Editing a minibinder against a GIY-YIG nuclease family protein

The target is a GIY-YIG nuclease family protein from Gammaproteobacteria.

Target sequence: MAKKTSYKLEFDGFWRSEDKQDIPEGTGIYCVYEGKYCDEGEDAGSIELLTLIYVGESKNVRQRIIKHEKFREWMQHTHKGTELCFSYAPYEGKVPDRKRISAALIYQHQPPSNKKQLNSFPYDKTQIVLSGNIDLLTEQFDLDKVLS

Starting binder sequence: STIVRLFDSDGKDPRAVMAEAKRRLIERFGPEEGQRLFSQDRGRLSNPDRLDPRFRAVLDEVLA

Predicted starting complex, target first:
């Protein structure tokens, strides 16, 4: 009777801060990272993912990221020579499912800029399966309901 | 931490390559569809097997 719901997400990434206008205006899950871009040497064109800062969901991920709602807070987790960068997983499902997915990612990863959903997961058994640009994310995990 | 190569630009300036690729996509498919393709695949450069064939073809032309 305890039905497990499984969600599969494929992340695209990574957009640097200078490229945030090129992020799709899509519905889904986004992640904010601290990254260090390498523009010289054999690693030129690479980014090092240092910190997972924030996980969110939106009907329009580009607009959510561009707006300053959380920008100052995210910037507190960067350092000299690093920048914010972004990943995005399209999800065209229903709002309750999108919120459940983001809650699962937040609970599992404990990002420092998330304020809610850190100590509880008020949903039935949930499996998350990730692919694509999922650096610093757990590829597959199950969560049981956790009430605080 | 992990390191991801976002784009192998074959020794060219990656910003110039992306700007030219975007220009060609817009010229060829129009401002709406060209921009949509660019936005979608801009985040997939590190996973070339996931690129739309039209974007891949434009990149091959620009890097040629």
């Amino acid at each position: 009777m305890a039905k497990k719901t499984s969600y599969k997400l494929e992340f695209d990434g990574f957009w640097r801060s200078e490229d945030k206008q090129d992020i799709p205006e899509g519905t889904g899950i986004y992640c904010v990272y601290e990254g260090k871009y390498c523009d010289e040497g054999e690693d030129a064109g690479s980014i090092e993912l240092l910190t997972l800062i924030y996980v969110g969901e939106s009907k329009n991920v580009r607009q959510r990221i561009i707006k300053h709602e959380k920008f100052r807070e995210w910037m507190q987790h960067t350092h000299k020579g690093t920048e914010l960068c972004f990943s995005y997983a399209p999800y065209e499902g229903k709002v309750p499912d999108r919120k459940r997915i983001s809650a699962a990612l937040i609970y599992q990863h404990q990002p420092p800029s998330n304020k809610k959903q850190l100590n509880s997961f008020p949903y039935d058994k949930t499996q998350i399966v990730l692919s694509g640009n999922i650096d610093l994310l757990t590829e597959q995990f199950d969560l049981d309901k956790v009430l605080s | 931490s992990t390191i991801v190569r976002l784009f192998d630009s074959d020794g060219k300036d990656p910003r110039a390559v992306m700007a030219e690729a975007k220009r060609r996509l817009i010229e060829r498919f129009g401002p709406e569809e060209g921009q949509r393709l660019f936005s979608q695949d801009r985040g997939r450069l590190s996973n070339p097997d996931r690129l739309d064939p039209r974007f891949r073809a434009v990149l091959d032309e620009v890097l040629a």

All structures and outcomes here come from computational prediction, and none was measured in an experiment.

The first step, T2->A + S46->G, was predicted to diminish binding. Binder T2 had hydrogen-bonded to target D135, and binder S46 to target N133. Alanine kept the backbone bond to target L49 but merely rested against D135, while glycine made no lasting contact. Removing hydroxyls that suited these polar partners may explain the loss, though either edit could be responsible.

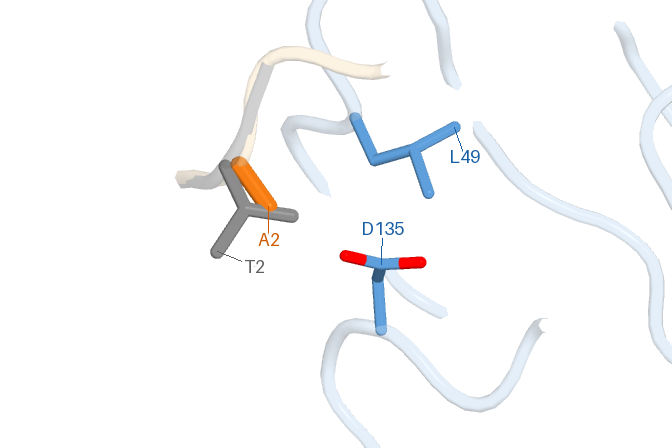
T2->A beside target L49 and D135, with the old side chain in gray, the new one in orange and target residues in blue. The close-ups each come from a single predicted structure, whose polar contacts are dashed; only those that persist from model to model count as bonds in the text.

With S1->R + I3->T + N47->H, predicted binding was essentially unchanged, and the parent sequence was kept. Arginine gave up the hydrogen bond from binder S1 to target E48, and threonine only grazed that glutamate, against which isoleucine had packed. Histidine preserved the bond from binder N47 to target N133. The E48 contacts seemed dispensable in this combination.

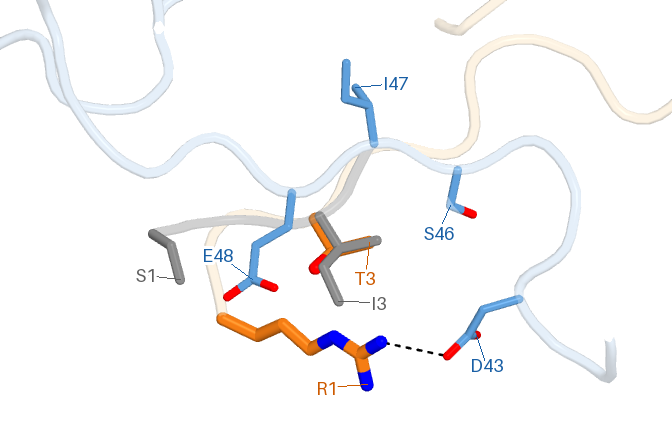
S1->R and I3->T near target S46, I47 and E48, with the old binder overlaid on the new pose.

V4->P + R15->S + N47->L was predicted to diminish binding sharply. Binder V4 had lain against target F14 and L49 and paired its backbone with target I47. Proline lacks an amide hydrogen and fits poorly within a strand. The other edits removed the groups behind binder R15's salt bridge to target E18 and binder N47's hydrogen bond to target N133. No reliable pose emerged to distinguish these possible causes.

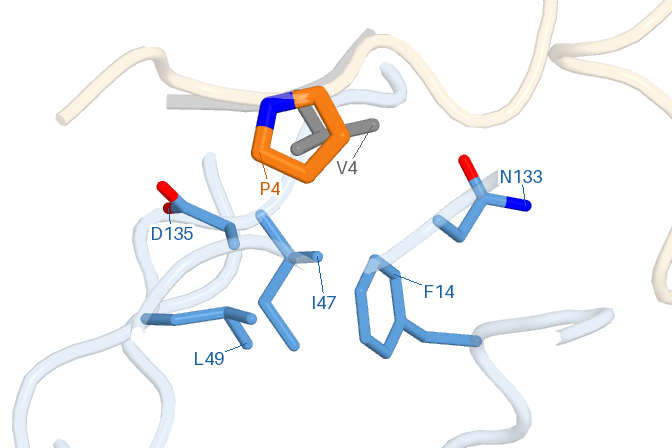
V4->P among target F14, I47, L49 and D135.

Modelled binding fell with S1->E + S39->Q. Binder S39, in the second helix, had hydrogen-bonded to the backbone of target D22 and touched target P24, whereas the longer glutamine reached target R62 instead. At the binder's N-terminus, glutamate lost the bond to target E48 and brushed target D135. Either an acid among acids or the loss of the serine's close fit could have been the cost.

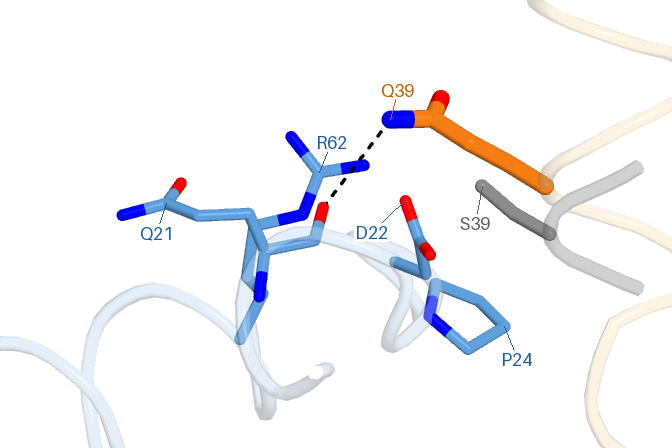
S39->Q near target D22, P24 and R62.

The next step, R42->N + R44->E, brought a large predicted drop in binding. Binder R42 had formed a salt bridge with target D19, and binder R44 another with target D12. Neither replacement is positive, and glutamate would put a negative charge beside D12. That repulsion is a plausible cause, but the edits came together and the complex could not be placed with confidence.

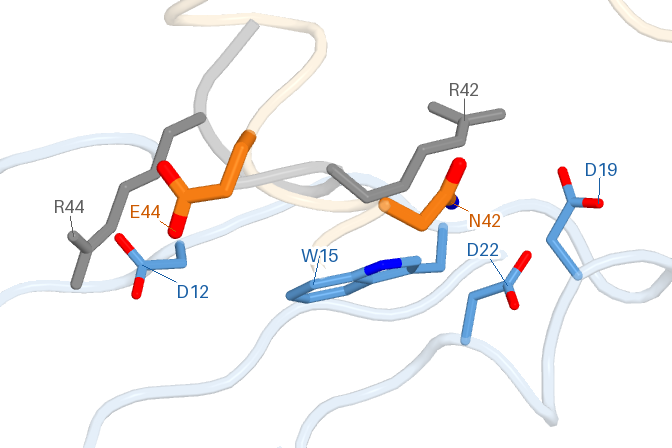
R42->N and R44->E with target D12, W15 and D19.

On its own, R42->S was predicted to boost binding, and the variant became the parent sequence. This position in the binder's second helix traded its salt bridge to target D19 for a hydrogen bond to target W15. Binder Q35 also gained a bond to target D22, while binder L6 lost contact with target R16 and Y37. The small side chain may have let the helix settle more favorably. Since the D19 bridge was expendable, suspicion for the previous loss shifted toward R44->E, although asparagine at binder position 42 was never tested alone.

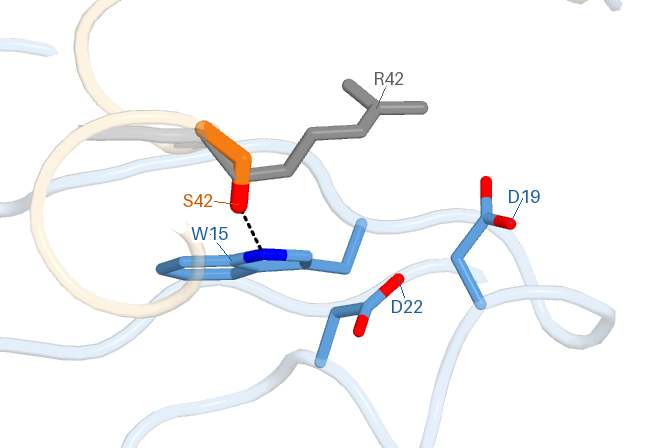
R42->S beside target W15, D19 and D22.

Although chemically conservative, L6->V + R44->K was predicted to diminish binding greatly. Valine kept the binder's backbone bond to target G45 and its contact with target I47, but no longer reached target F14. Lysine still lay against target D12 without forming the salt bridge, perhaps because that geometry needed arginine's broad guanidinium group. Binder Q35 and S39 also lost contacts with target D22 and P24, respectively. Neither edit could be blamed separately.

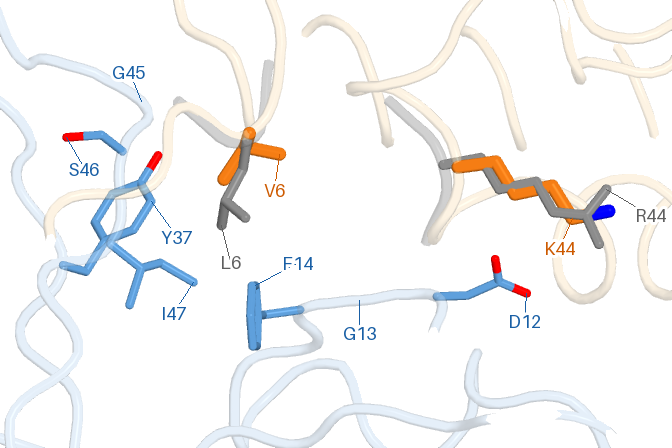
L6->V and R44->K with target D12, F14, G45 and I47.

R5->K left predicted binding about where it was and was not adopted. In the binder's strand, arginine had hydrogen-bonded to the backbone of target E42, and lysine bonded to the backbones of both E42 and A44. Either long, positive donor apparently suited this acidic loop.

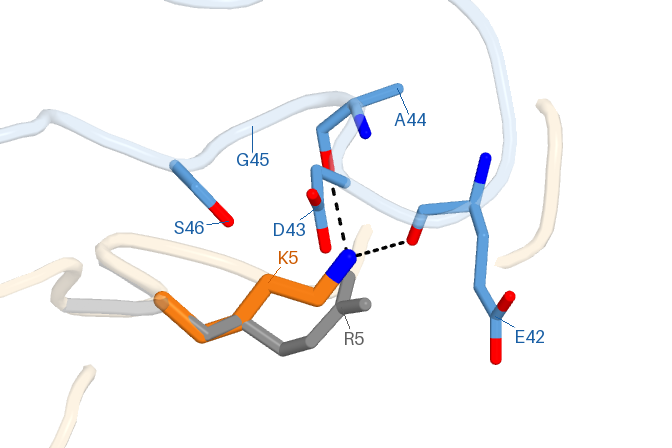
R5->K beside target E42, D43 and A44.

A steep fall in predicted binding followed F7->N, and the model gave no dependable pose. Binder F7 had been linked to the target through a backbone hydrogen bond with G45, which asparagine could also make in principle. That contact therefore does not explain the result. The aromatic ring may have supported the binder's own fold just beyond its strand.

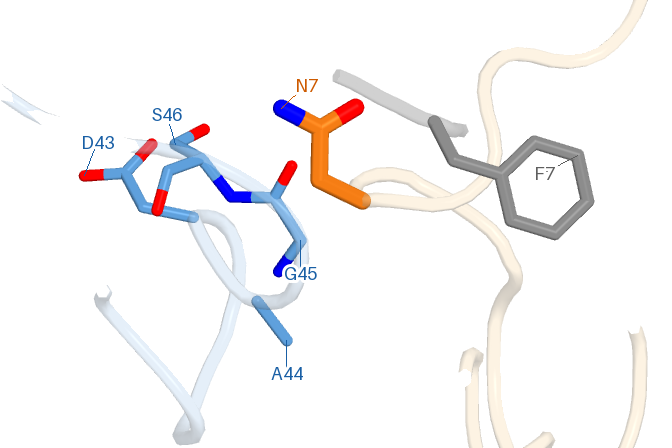
F7->N near target A44, G45 and S46, with the variant overlaid on the parent's pose.

The combination I3->D + L6->Q + K22->L was also predicted to diminish binding severely. Aspartate introduced a negative charge where binder I3 had touched target E48. Glutamine put a polar group where binder L6 had nestled against target F14 and I47, and leucine could not sustain binder K22's salt bridge to target D22. Each is a chemical mismatch, but their shares are unknown and the pose was uncertain.

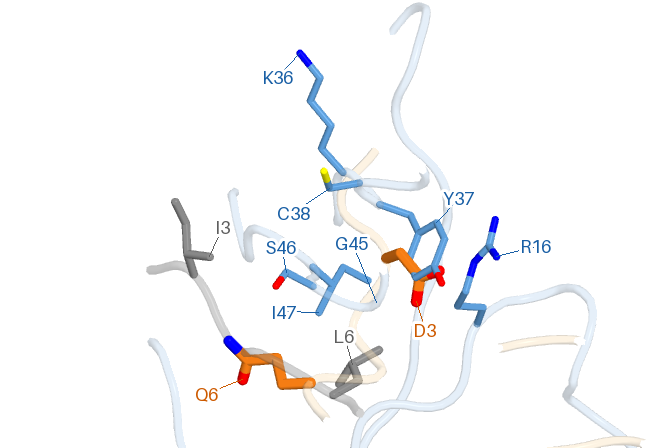
L6->Q and I3->D near target Y37, G45 and I47, with the variant overlaid on the parent's pose.

For F38->S + G43->Y, computed binding was far weaker and no convincing complex formed. Binder F38 had leaned on target D22 with a broad surface that serine lacks. Binder G43, just after the second helix, had made a backbone hydrogen bond with target G13. So close an approach may leave no room for tyrosine, though that edit was not isolated.

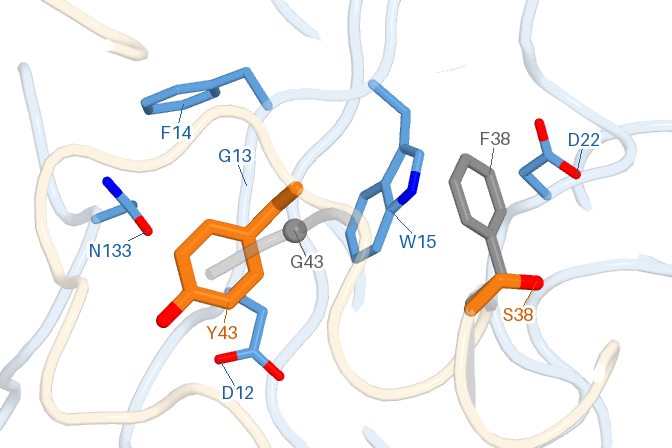
G43->Y and F38->S near target G13, W15 and D22, with the variant overlaid on the parent's pose.

Q35->R + L45->V was predicted to diminish binding substantially. Binder Q35 had hydrogen-bonded to target D22, yet arginine found no stable partner despite its complementary charge. Binder S39 also came away from target P24. Neither leucine nor valine at binder position 45 held a target contact, so any effect there was probably indirect, perhaps through the shape of the loop.

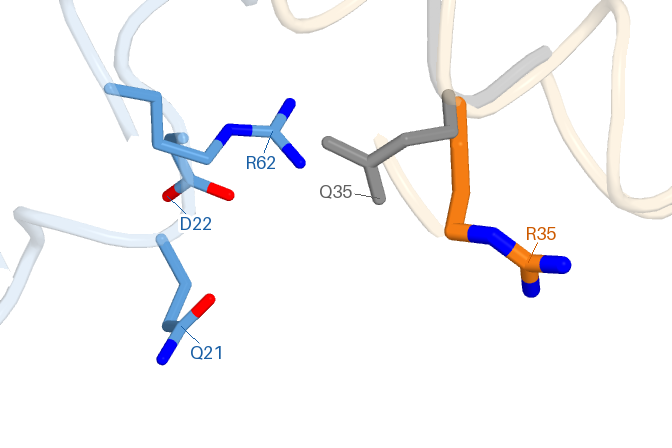
Q35->R near target Q21, D22 and R62.

Together, I3->T + R5->K were predicted to boost binding, and both entered the parent sequence. Binder K5 again bonded to the backbones of target E42 and A44. Binder T3 only skimmed target S46, I47 and E48, and binder V4 lost contact with target F14. These contacts do not readily explain the gain. Because R5->K alone had been neutral, threonine appeared to matter, at least alongside lysine, perhaps as a strand-favoring residue better suited than isoleucine to polar surroundings.

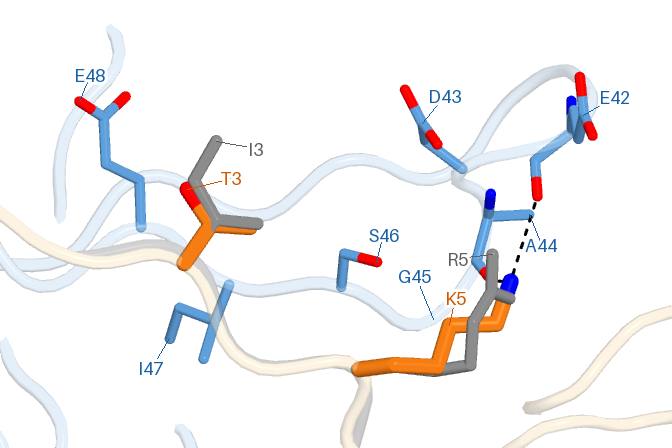
R5->K and I3->T along target E42, A44, S46 and E48.

The single edit S9->T lowered predicted binding and was set aside. Neither serine nor threonine in this binder loop touched the target consistently, so the contacts offer no explanation.

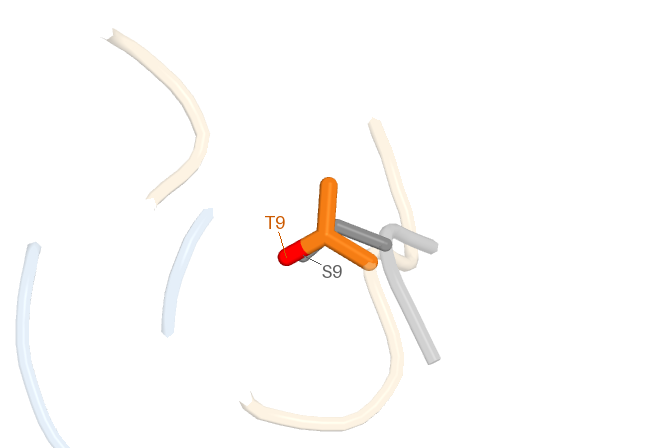
S9->T, with no target residue close enough to be drawn.

The step S9->T + D10->K + N47->H was predicted to boost binding, and all three edits were carried forward. Binder T9 now packed against target A44, and binder H47 against target G132, where asparagine had only grazed target E10. Binder P14 gained contact with target D39 and G45. Binder K10 had no steady partner, but replacing an acid with a base may have eased the approach to this acidic surface. Along the binder's strand, T2 lost its hydrogen bond to target D135 but gained packing on target L49, while V4 left L49 and L6 left target F14. Since S9->T alone had been unfavorable, the benefit depended on one or both of its companions.

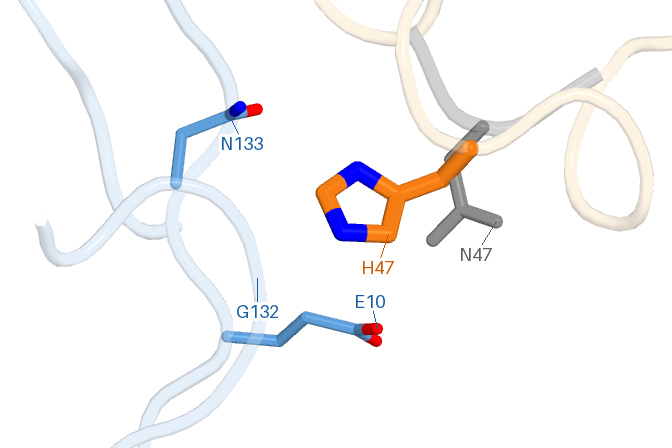
N47->H near target E10, G132 and N133.

With V4->M + T9->F, the prediction was for diminished binding, and the parent sequence stood. Methionine kept the binder's backbone bond to target I47 and reached target F14 in place of D135, while phenylalanine lay against target G45 rather than A44. Binder L6 regained target F14, but binder T2 lost its packing on target L49, and binder P14 shifted from target G45 to A44. The bulkier pair may have displaced the strand and loop more than the new hydrophobic contacts could repay.

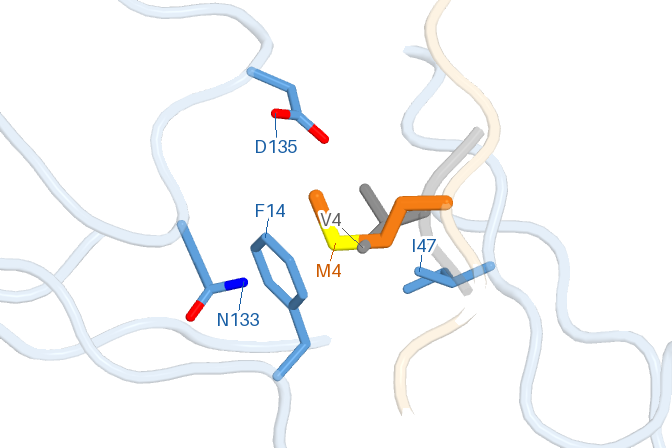
V4->M among target F14, I47 and D135.

The best design overall carried I3->T + R5->K + S9->T + D10->K + R42->S + N47->H. Its interface was modelled confidently, and its predicted binding was far stronger than that of the starting binder.

Final binder sequence: STTVKLFDTKGKDPRAVMAEAKRRLIERFGPEEGQRLFSQDSGRLSHPDRLDPRFRAVLDEVLA

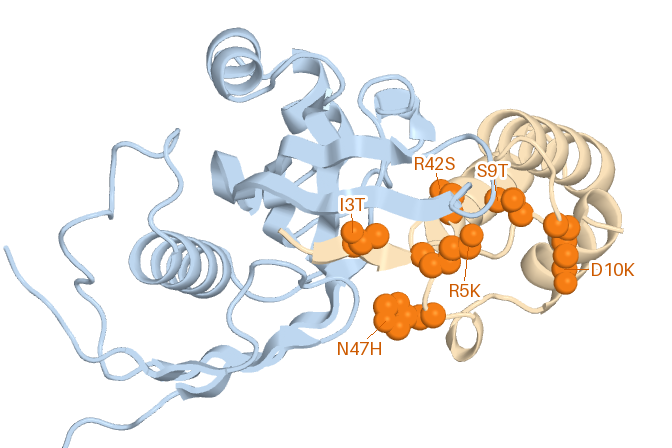
The final complex, with the target in pale blue, the binder in pale orange and side chains that differ from the start as orange spheres.

For this target, the predictions favor a binder whose N-terminal segment pairs backbone to backbone with target L49, I47 and G45, through binder positions 2, 4 and 6. The preferred side chains were valine at 4, leucine at 6 and phenylalanine at 7, with threonine at 3 alongside lysine at 5. Threonine at 9 was favored only in company with lysine at 10 and histidine at 47.

Elsewhere, the favored design met acids with bases: binder R44 faced target D12, R50 faced target E10 and D12, R15 faced target E18 and D39, and K22 faced target D22. Binder Q35, F38 and S39 also gathered around D22. Small residues occupied the close approaches, with binder S42 bonding to target W15, G43 to target G13 and S46 to target N133. Of these, only the serine at 42 was tested alone, and many of the other preferences rest on combined edits or modelled contacts.

The predictions argue against asparagine at binder position 7 and, less certainly, against proline in the strand, new acids facing the target's acids, replacement of R44 even by lysine, and added bulk at positions 4, 9 and 43. They do not favor positive charge everywhere, since at position 42 a well-placed serine was preferred to an arginine that made a salt bridge.